Student: The target is a phosphopantetheine-binding protein from Mycobacteriales: MADRGGVPPPVFTPTRYRPPHTPTEHIIADTFAEVLGLDRVGLDDNFFTLGGDSLLATRATTRLQLALNTEIPIRTLFDTPTVTDLANHLH

The starting binder is a nanobody: QVQLVETGGGLVQPGGSLRLSCTASGFTLKNKLSTWYRQAPGKQRELVAVISSKRDETNYTDSVRGRFTISRDNTKNMVYLQMNSLKPEDTAVYYCNVAYTGSWGQGTQVTVSS

Predicted starting complex, target first:
Amino acid sequence: MADRGGVPPPVFTPTRYRPPHTPTEHIIADTFAEVLGLDRVGLDDNFFTLGGDSLLATRATTRLQLALNTEIPIRTLFDTPTVTDLANHLH
Amino acid sequence: QVQLVETGGGLVQPGGSLRLSCTASGFTLKNKLSTWYRQAPGKQRELVAVISSKRDETNYTDSVRGRFTISRDNTKNMVYLQMNSLKPEDTAVYYCNVAYTGSWGQGTQVTVSS
């Protein structure tokens, strides 16, 4: 596809977007998107591949602990960095 | 002071309906993820419904899907839970929560009984 002569940078997502199915997945996906400054985050998207770092991971886990009323050590996000994997770990 | 107040609970027969309201004060609900939880006696608090910070996208736990509807009115600074086709297993104290505030209200009791 040729460049369209301006700056219409559609968000390119090379993987299939899979929307959240449960409230926990929804909360995680919304939090990841907000922290990363993205329009949306799907079930299989990796927080760190999408541009997360240790500062953003701290912000995300702090917010998730409040939203889910549970403890989420930052190591847990590093070990389970997708929405699906984190949701399964918290279950 | 940040405060959340749940109202609208009560005693209803199975198959009945209730509409719960959550009023936020000390902050605005706009662009904030909002949730409803419930806690039955002797059980852990469980997540029931969520409405996204953007786009008003919603999700529900399976046991209430198709029966409950979460919604938000930013002009009134309120979140709602419309509960239809109520069952005895829906009996619980219902709480709303907003984004990353860490604030919980007193909750509102819903009792579904013959």
């Amino acid at each position: 596809m040729a460049d369209r002569g301006g700056v219409p940078p559609p968000v390119f997502t090379p993987t299939r977007y899979r929307p959240p199915h449960t409230p926990t997945e929804h909360i995680i996906a919304d939090t990841f998107a907000e922290v990363l400054g993205l329009d949306r985050v799907g079930l299989d998207d990796n927080f760190f591949t999408l541009g997360g770092d240790s500062l953003l991971a701290t912000r995300a886990t702090t917010r998730l602990q409040l939203a889910l009323n549970t403890e989420i050590p930052i190591r847990t996000l590093f070990d389970t960095p997708t929405v699906t994997d984190l949701a399964n770990h918290l279950h | 002071q940040v405060q959340l107040v749940e109202t609208g609970g009560g005693l209803v027969q199975p198959g009945g309906s209730l509409r719960l309201s959550c009023t936020a004060s000390g902050f605005t609900l706009k662009n904030k993820l909002s949730t409803w939880y419930r806690q039955a006696p002797g059980k852990q608090r469980e997540l029931v419904a969520v409405i996204s910070s953007k786009r008003d996208e919603t999700n529900y736990t399976d046991s209430v899907r198709g029966r409950f509807t979460i919604s938000r009115d930013n002009t009134k600074n309120m979140v709602y839970l419309q509960m239809n086709s109520l069952k005895p297993e829906d009996t619980a104290v219902y709480y709303c929560n907003v984004a990353y505030t860490g604030s919980w209200g007193q909750g509102t009791q819903v009792t579904v009984s013959s």

With each chain numbered sequentially, how do they sit together?

Tutor: Binder L33, T35, L47 and V50 cover a helical target patch around P23, H26 and I27. In CDR2, S53 hydrogen-bonds to target D30, R55 forms a salt bridge with target D39, and N59 bonds to target P20 and H26. CDR3's Y100 rests on target R63, L66 and A67. All structures and effects here come from computational prediction, not measurement.

Student: What does R55G+E57T do?

Tutor: Predicted binding is greatly reduced. Binder T57 gains a hydrogen bond to target H26, but glycine cannot keep the salt bridge to target D39, probably the greater loss.

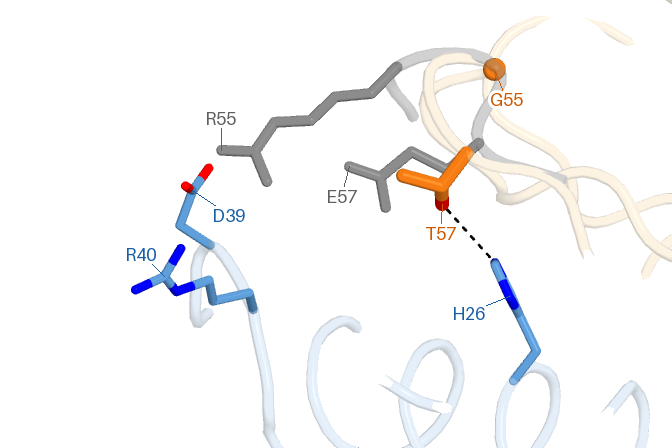
E57T and R55G near target H26, D39 and R40, with old side chains gray, new ones orange and target residues blue. In every panel, a dashed line is a polar contact in that particular model; the text goes by what most predictions agree on, which may be fewer bonds.

Student: And R55G+E57D?

Tutor: Computed binding again falls far below the start. Binder D57 lies closer against target H26, but the bridge to target D39 is gone. The shared R55G is the likely cause, though neither mutant isolates it.

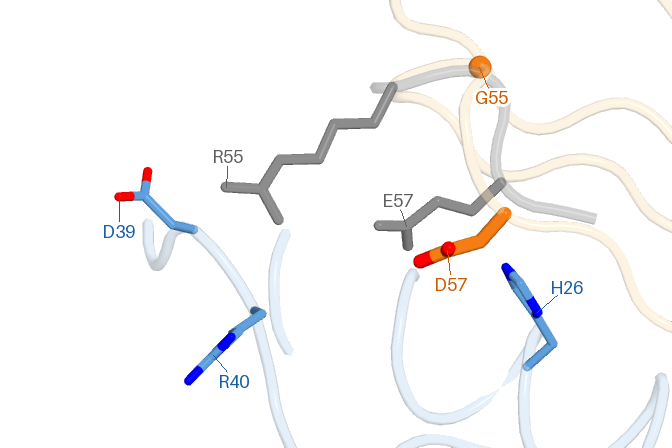
E57D and R55G beside target H26, D39 and R40.

Student: What about N31R+V50W+K54H+N59Y?

Tutor: The modelled interaction gets much weaker, and no reliable pose emerges. Binder V50 and N59 already sit against target H26 and its neighbors, so large rings may not fit there.

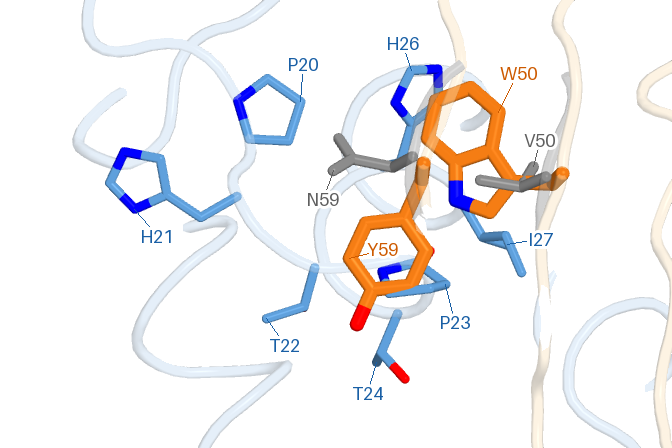
N59Y and V50W overlaid on the earlier pose, near target P20, P23 and H26.

Student: N31D+T35N+S52N+R55L?

Tutor: It underperforms badly in silico. Binder N52 adds contact with target D30, but N35 only grazes target I27, and uncharged L55 cannot pair with target D39. The start remains the current lead.

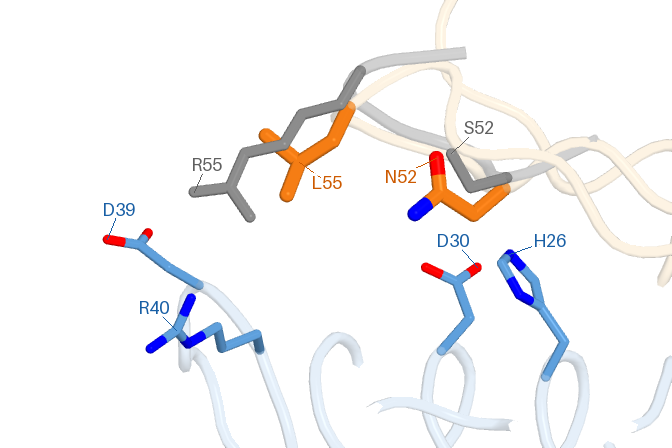
S52N and R55L with target H26, D30, D39 and R40.

Student: How does K54R+D56G+E57D+T101L fare?

Tutor: Predicted binding is improved, and this becomes the current lead. Binder K54 hardly reached the target, whereas R54 forms a salt bridge with target E34 and bonds to the backbone of target L38. The backbone of binder D57 bonds to target H26, while G56 and L101 touch little or nothing. Arginine's branched, positive tip plausibly suits this acidic patch, but the four mutations share the credit.

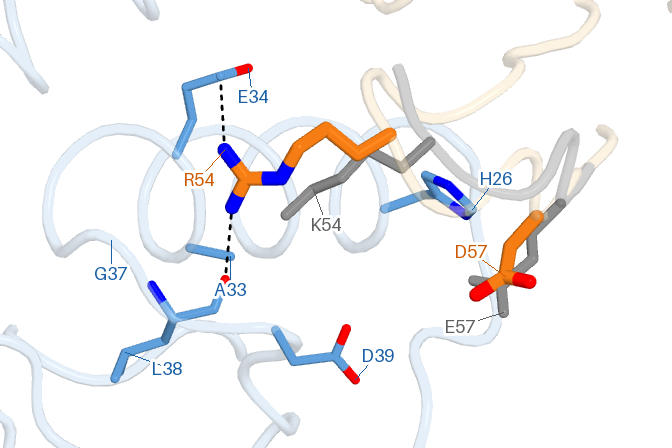
K54R and E57D among target H26, E34, L38 and D39.

Student: Building on that, D57L+N59S?

Tutor: Computed binding goes down. Binder L57 loses the bond to target H26. The shorter S59 bonds to the backbone of target H21 and T22 instead of P20, which apparently does not compensate.

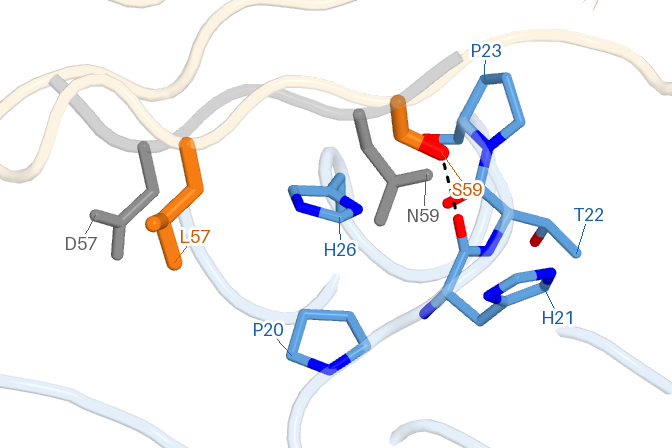
N59S and D57L near target P20, H21, T22 and H26.

Student: T35S+T58A?

Tutor: The pair is predicted to be harmful. Binder position 58 skims target H26 either way, but serine lacks the methyl of binder T35 and loses contact with target I27. Binder R54's salt bridge also disappears.

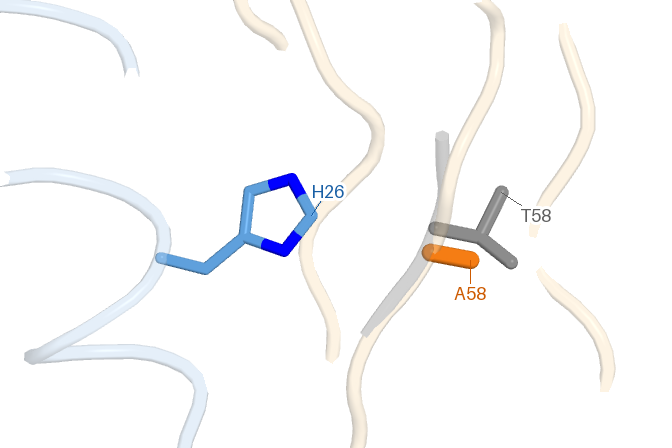
T58A next to target H26.

Student: What happens with K30I+S34V+G56D+Y100S?

Tutor: Predicted binding drops sharply. The first three positions make no lasting contact before or after. Binder Y100 bonded to target T31 and covered target R63, L66 and A67, while serine holds none of them, so the missing ring is the main suspect.

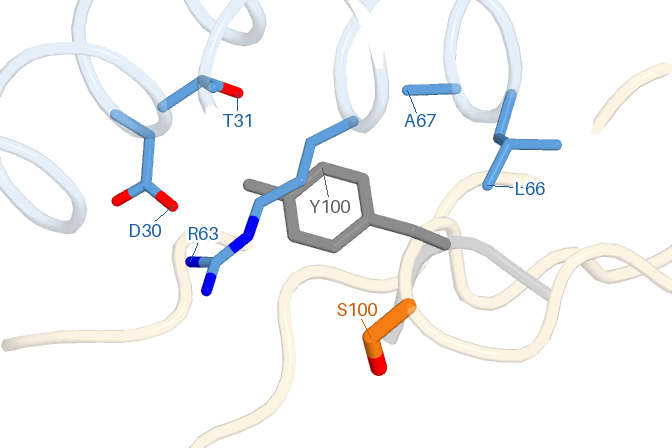
Y100S facing target T31, R63, L66 and A67.

Student: R55K+N59E?

Tutor: The modelled interaction becomes far weaker. Binder K55 stays positive yet loses target D39, suggesting charge alone is insufficient. Binder E59 lies along target H21, T22, P23 and H26 but gives up the bond to target P20; glutamate lacks asparagine's donor group.

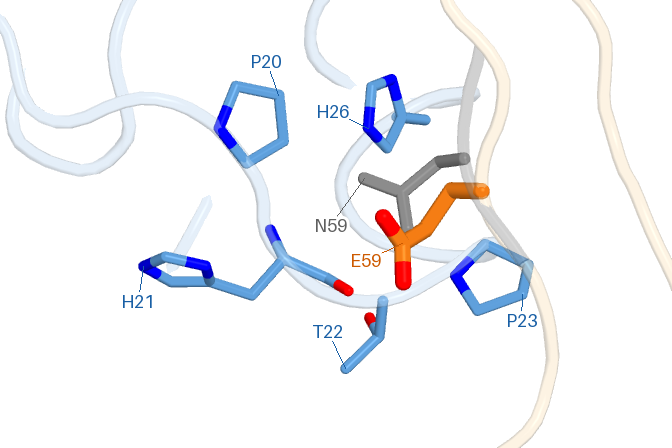
N59E alongside target P20, H21, T22, P23 and H26.

Student: And L33F+T35S+S52M+R55K?

Tutor: This mutant falls well short of the current lead in silico, with no dependable pose. Larger residues at binder 33 and 52 may crowd target H26, I27 and D30, but the other two mutations have also appeared in weaker mutants.

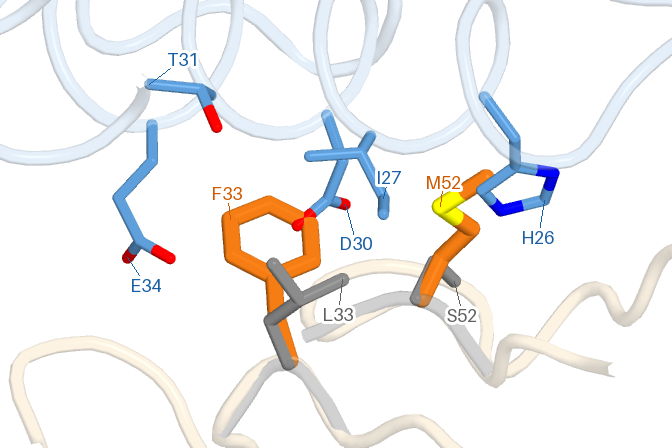
L33F and S52M superimposed on the earlier pose, by target H26, I27 and D30.

Student: S53Y+R54M?

Tutor: Predicted binding is reduced. Binder Y53 keeps the backbone bond to target D30 and lies against target E34, but serine's side-chain bonds to both are gone. Neutral M54 loses arginine's links to target E34 and L38. Removing positive charge here probably hurts.

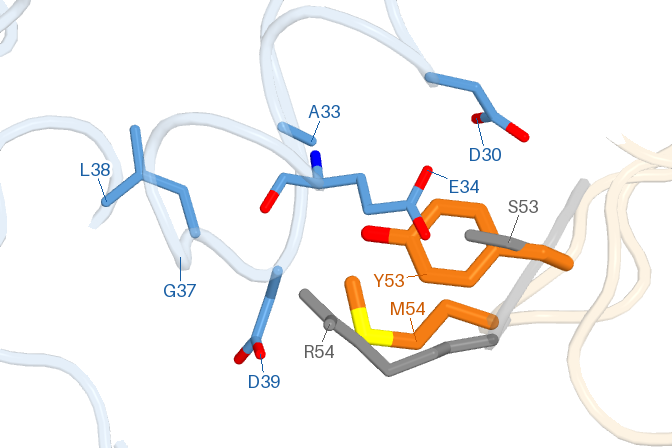
S53Y and R54M around target D30, E34, L38 and D39.

Student: What about S53R+T58E?

Tutor: Computed binding is essentially unchanged, so the current lead stays. Binder R53 stretches over target D30, A33 and E34 to the backbone of target L38, but binder R54 loses its salt bridge, perhaps an even trade. Binder E58 remains peripheral.

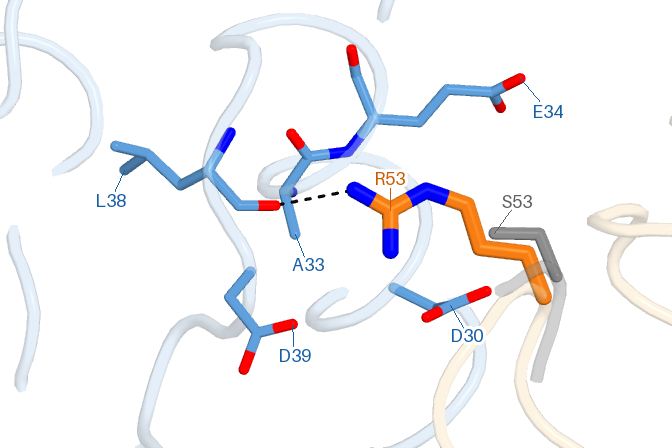
S53R with target D30, A33, E34 and L38.

Student: S52Q+S53A+R54M+D57R?

Tutor: The combination is predicted to be very harmful, and its pose is uncertain. It alters binder residues that held target H26, D30 and E34 all at once, so no single cause can be assigned.

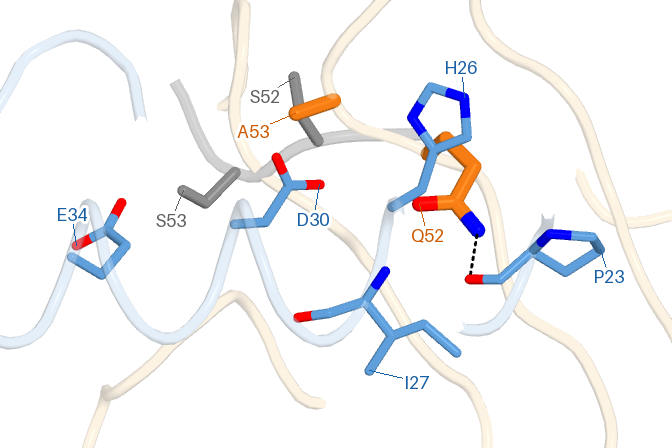
S52Q and S53A near target H26, D30 and E34.

Student: R54L+R55G?

Tutor: The modelled interaction gets weaker. Neither new residue holds the target, and the salt bridges to target E34 and D39 vanish. The drop is milder than in the earlier R55G mutants, which the contacts do not explain.

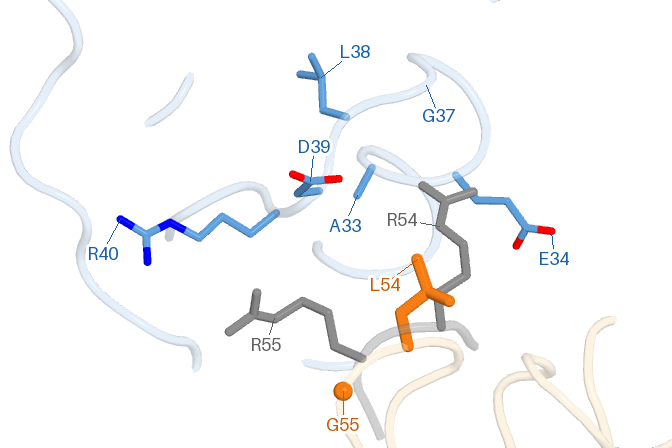
R55G and R54L by target E34, L38, D39 and R40.

Student: How about N31S+D57E+T58E+Y100S?

Tutor: Computed binding goes down steeply. Binder E57 keeps the backbone bond to target H26, and positions 31 and 58 contribute little. Binder S100 now reaches target R63, L66 and A67 but misses T31, and binder R54's bridge is lost. Serine seems too small to replace the ring.

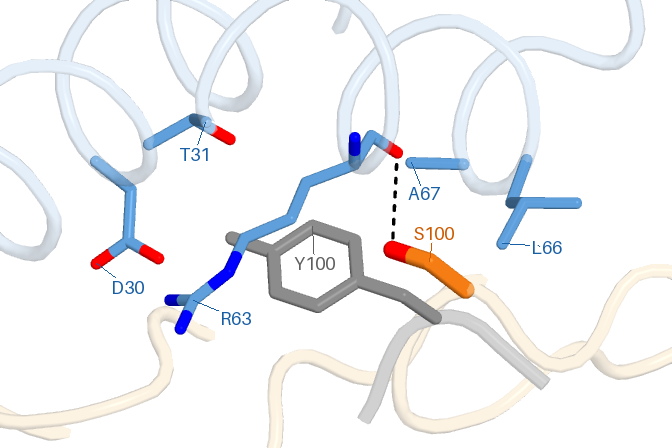
Y100S near target T31, R63, L66 and A67.

Student: L33R+Y100L?

Tutor: Predicted binding is much reduced. Binder R33 forms salt bridges with target D30 and E34, but binder S53 loses its bonds to target D30, and L100 retains only target R63. New charge pairs need not help when existing contacts are lost.

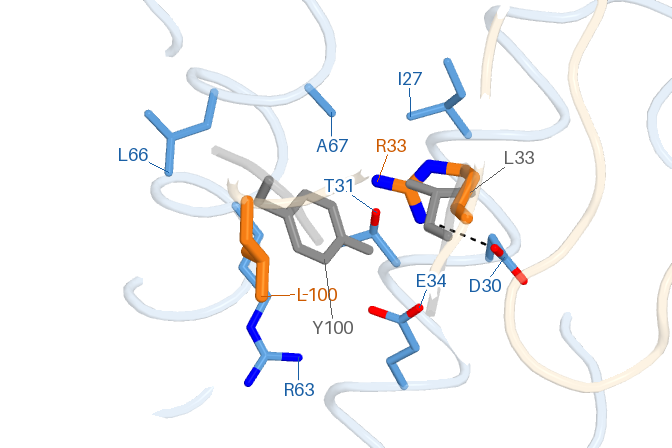
L33R and Y100L with target I27, D30, E34 and R63.

Student: T35F+S52K?

Tutor: It underperforms heavily in silico, with no trustworthy pose. The small binder residues T35 and S52 sat against target I27 and H26, so the added bulk may leave no room for that helix.

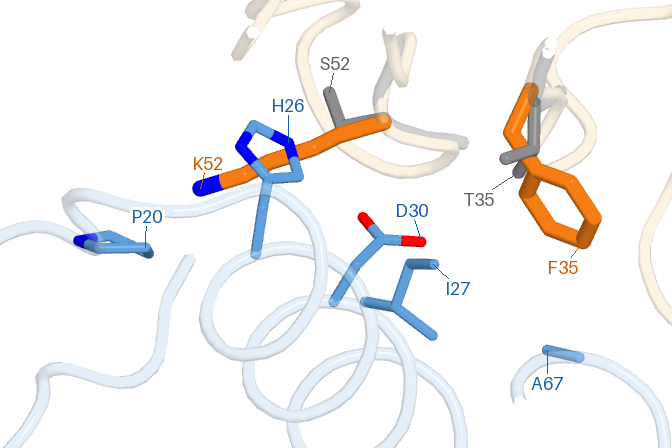
S52K and T35F placed on the earlier pose, near target H26 and I27.

Student: And S53R+G102T?

Tutor: The modelled interaction gets stronger, making this the current lead. Binder R53 again spans target D30, A33 and E34 and bonds to the backbone of target L38, now adding a salt bridge to target D30. Binder R54 loses its own bridge. In CDR3, T102 presses on target L66, which glycine only brushed. Since S53R+T58E was neutral, the gain may come from T102 or from R53 without a nearby glutamate; neither is isolated.

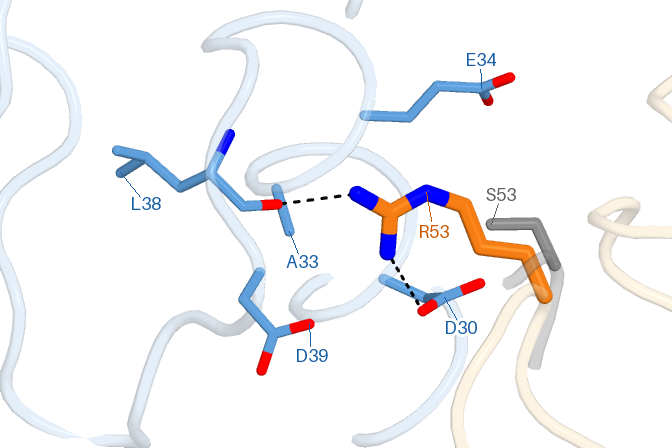
S53R against target D30, A33, E34 and L38.

Student: Which design is best overall?

Tutor: That one, carrying S53R+K54R+D56G+E57D+T101L+G102T. Its predicted binding is far better than the start's, and the modelled interface is confident.

Its sequence is: QVQLVETGGGLVQPGGSLRLSCTASGFTLKNKLSTWYRQAPGKQRELVAVISRRRGDTNYTDSVRGRFTISRDNTKNMVYLQMNSLKPEDTAVYYCNVAYLTSWGQGTQVTVSS

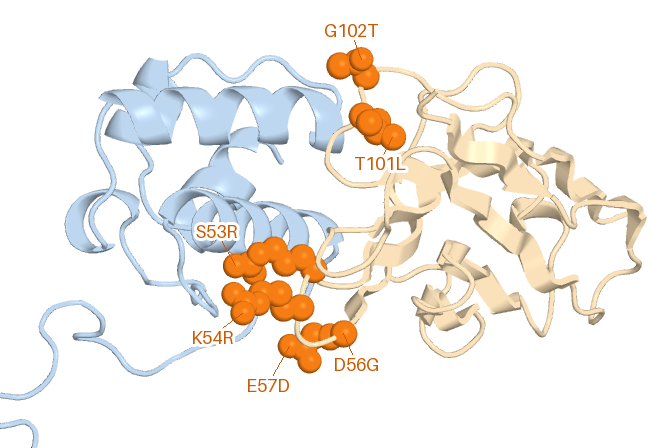
The final complex, target pale blue and binder pale orange, with side chains that differ from the start as orange spheres.

Student: So what does this target want from a binder?

Tutor: The predictions favor a snug, largely nonpolar surface over target P23, H26 and I27, supplied by binder L33, L47 and V50, with small T35 and S52 alongside. They favor arginines at binder 53 to 55, facing acidic target D30, E34 and D39, and asparagine at binder 59 for hydrogen bonds to target P20 and H26. Over target R63, L66 and A67, they favor the ring of binder Y100, with T102 beside target L66.

They disfavor bulk at binder 33, 35, 50 and 52, shrinking Y100, and replacing R55, even with lysine. Because the mutations came in groups, these preferences are inferences.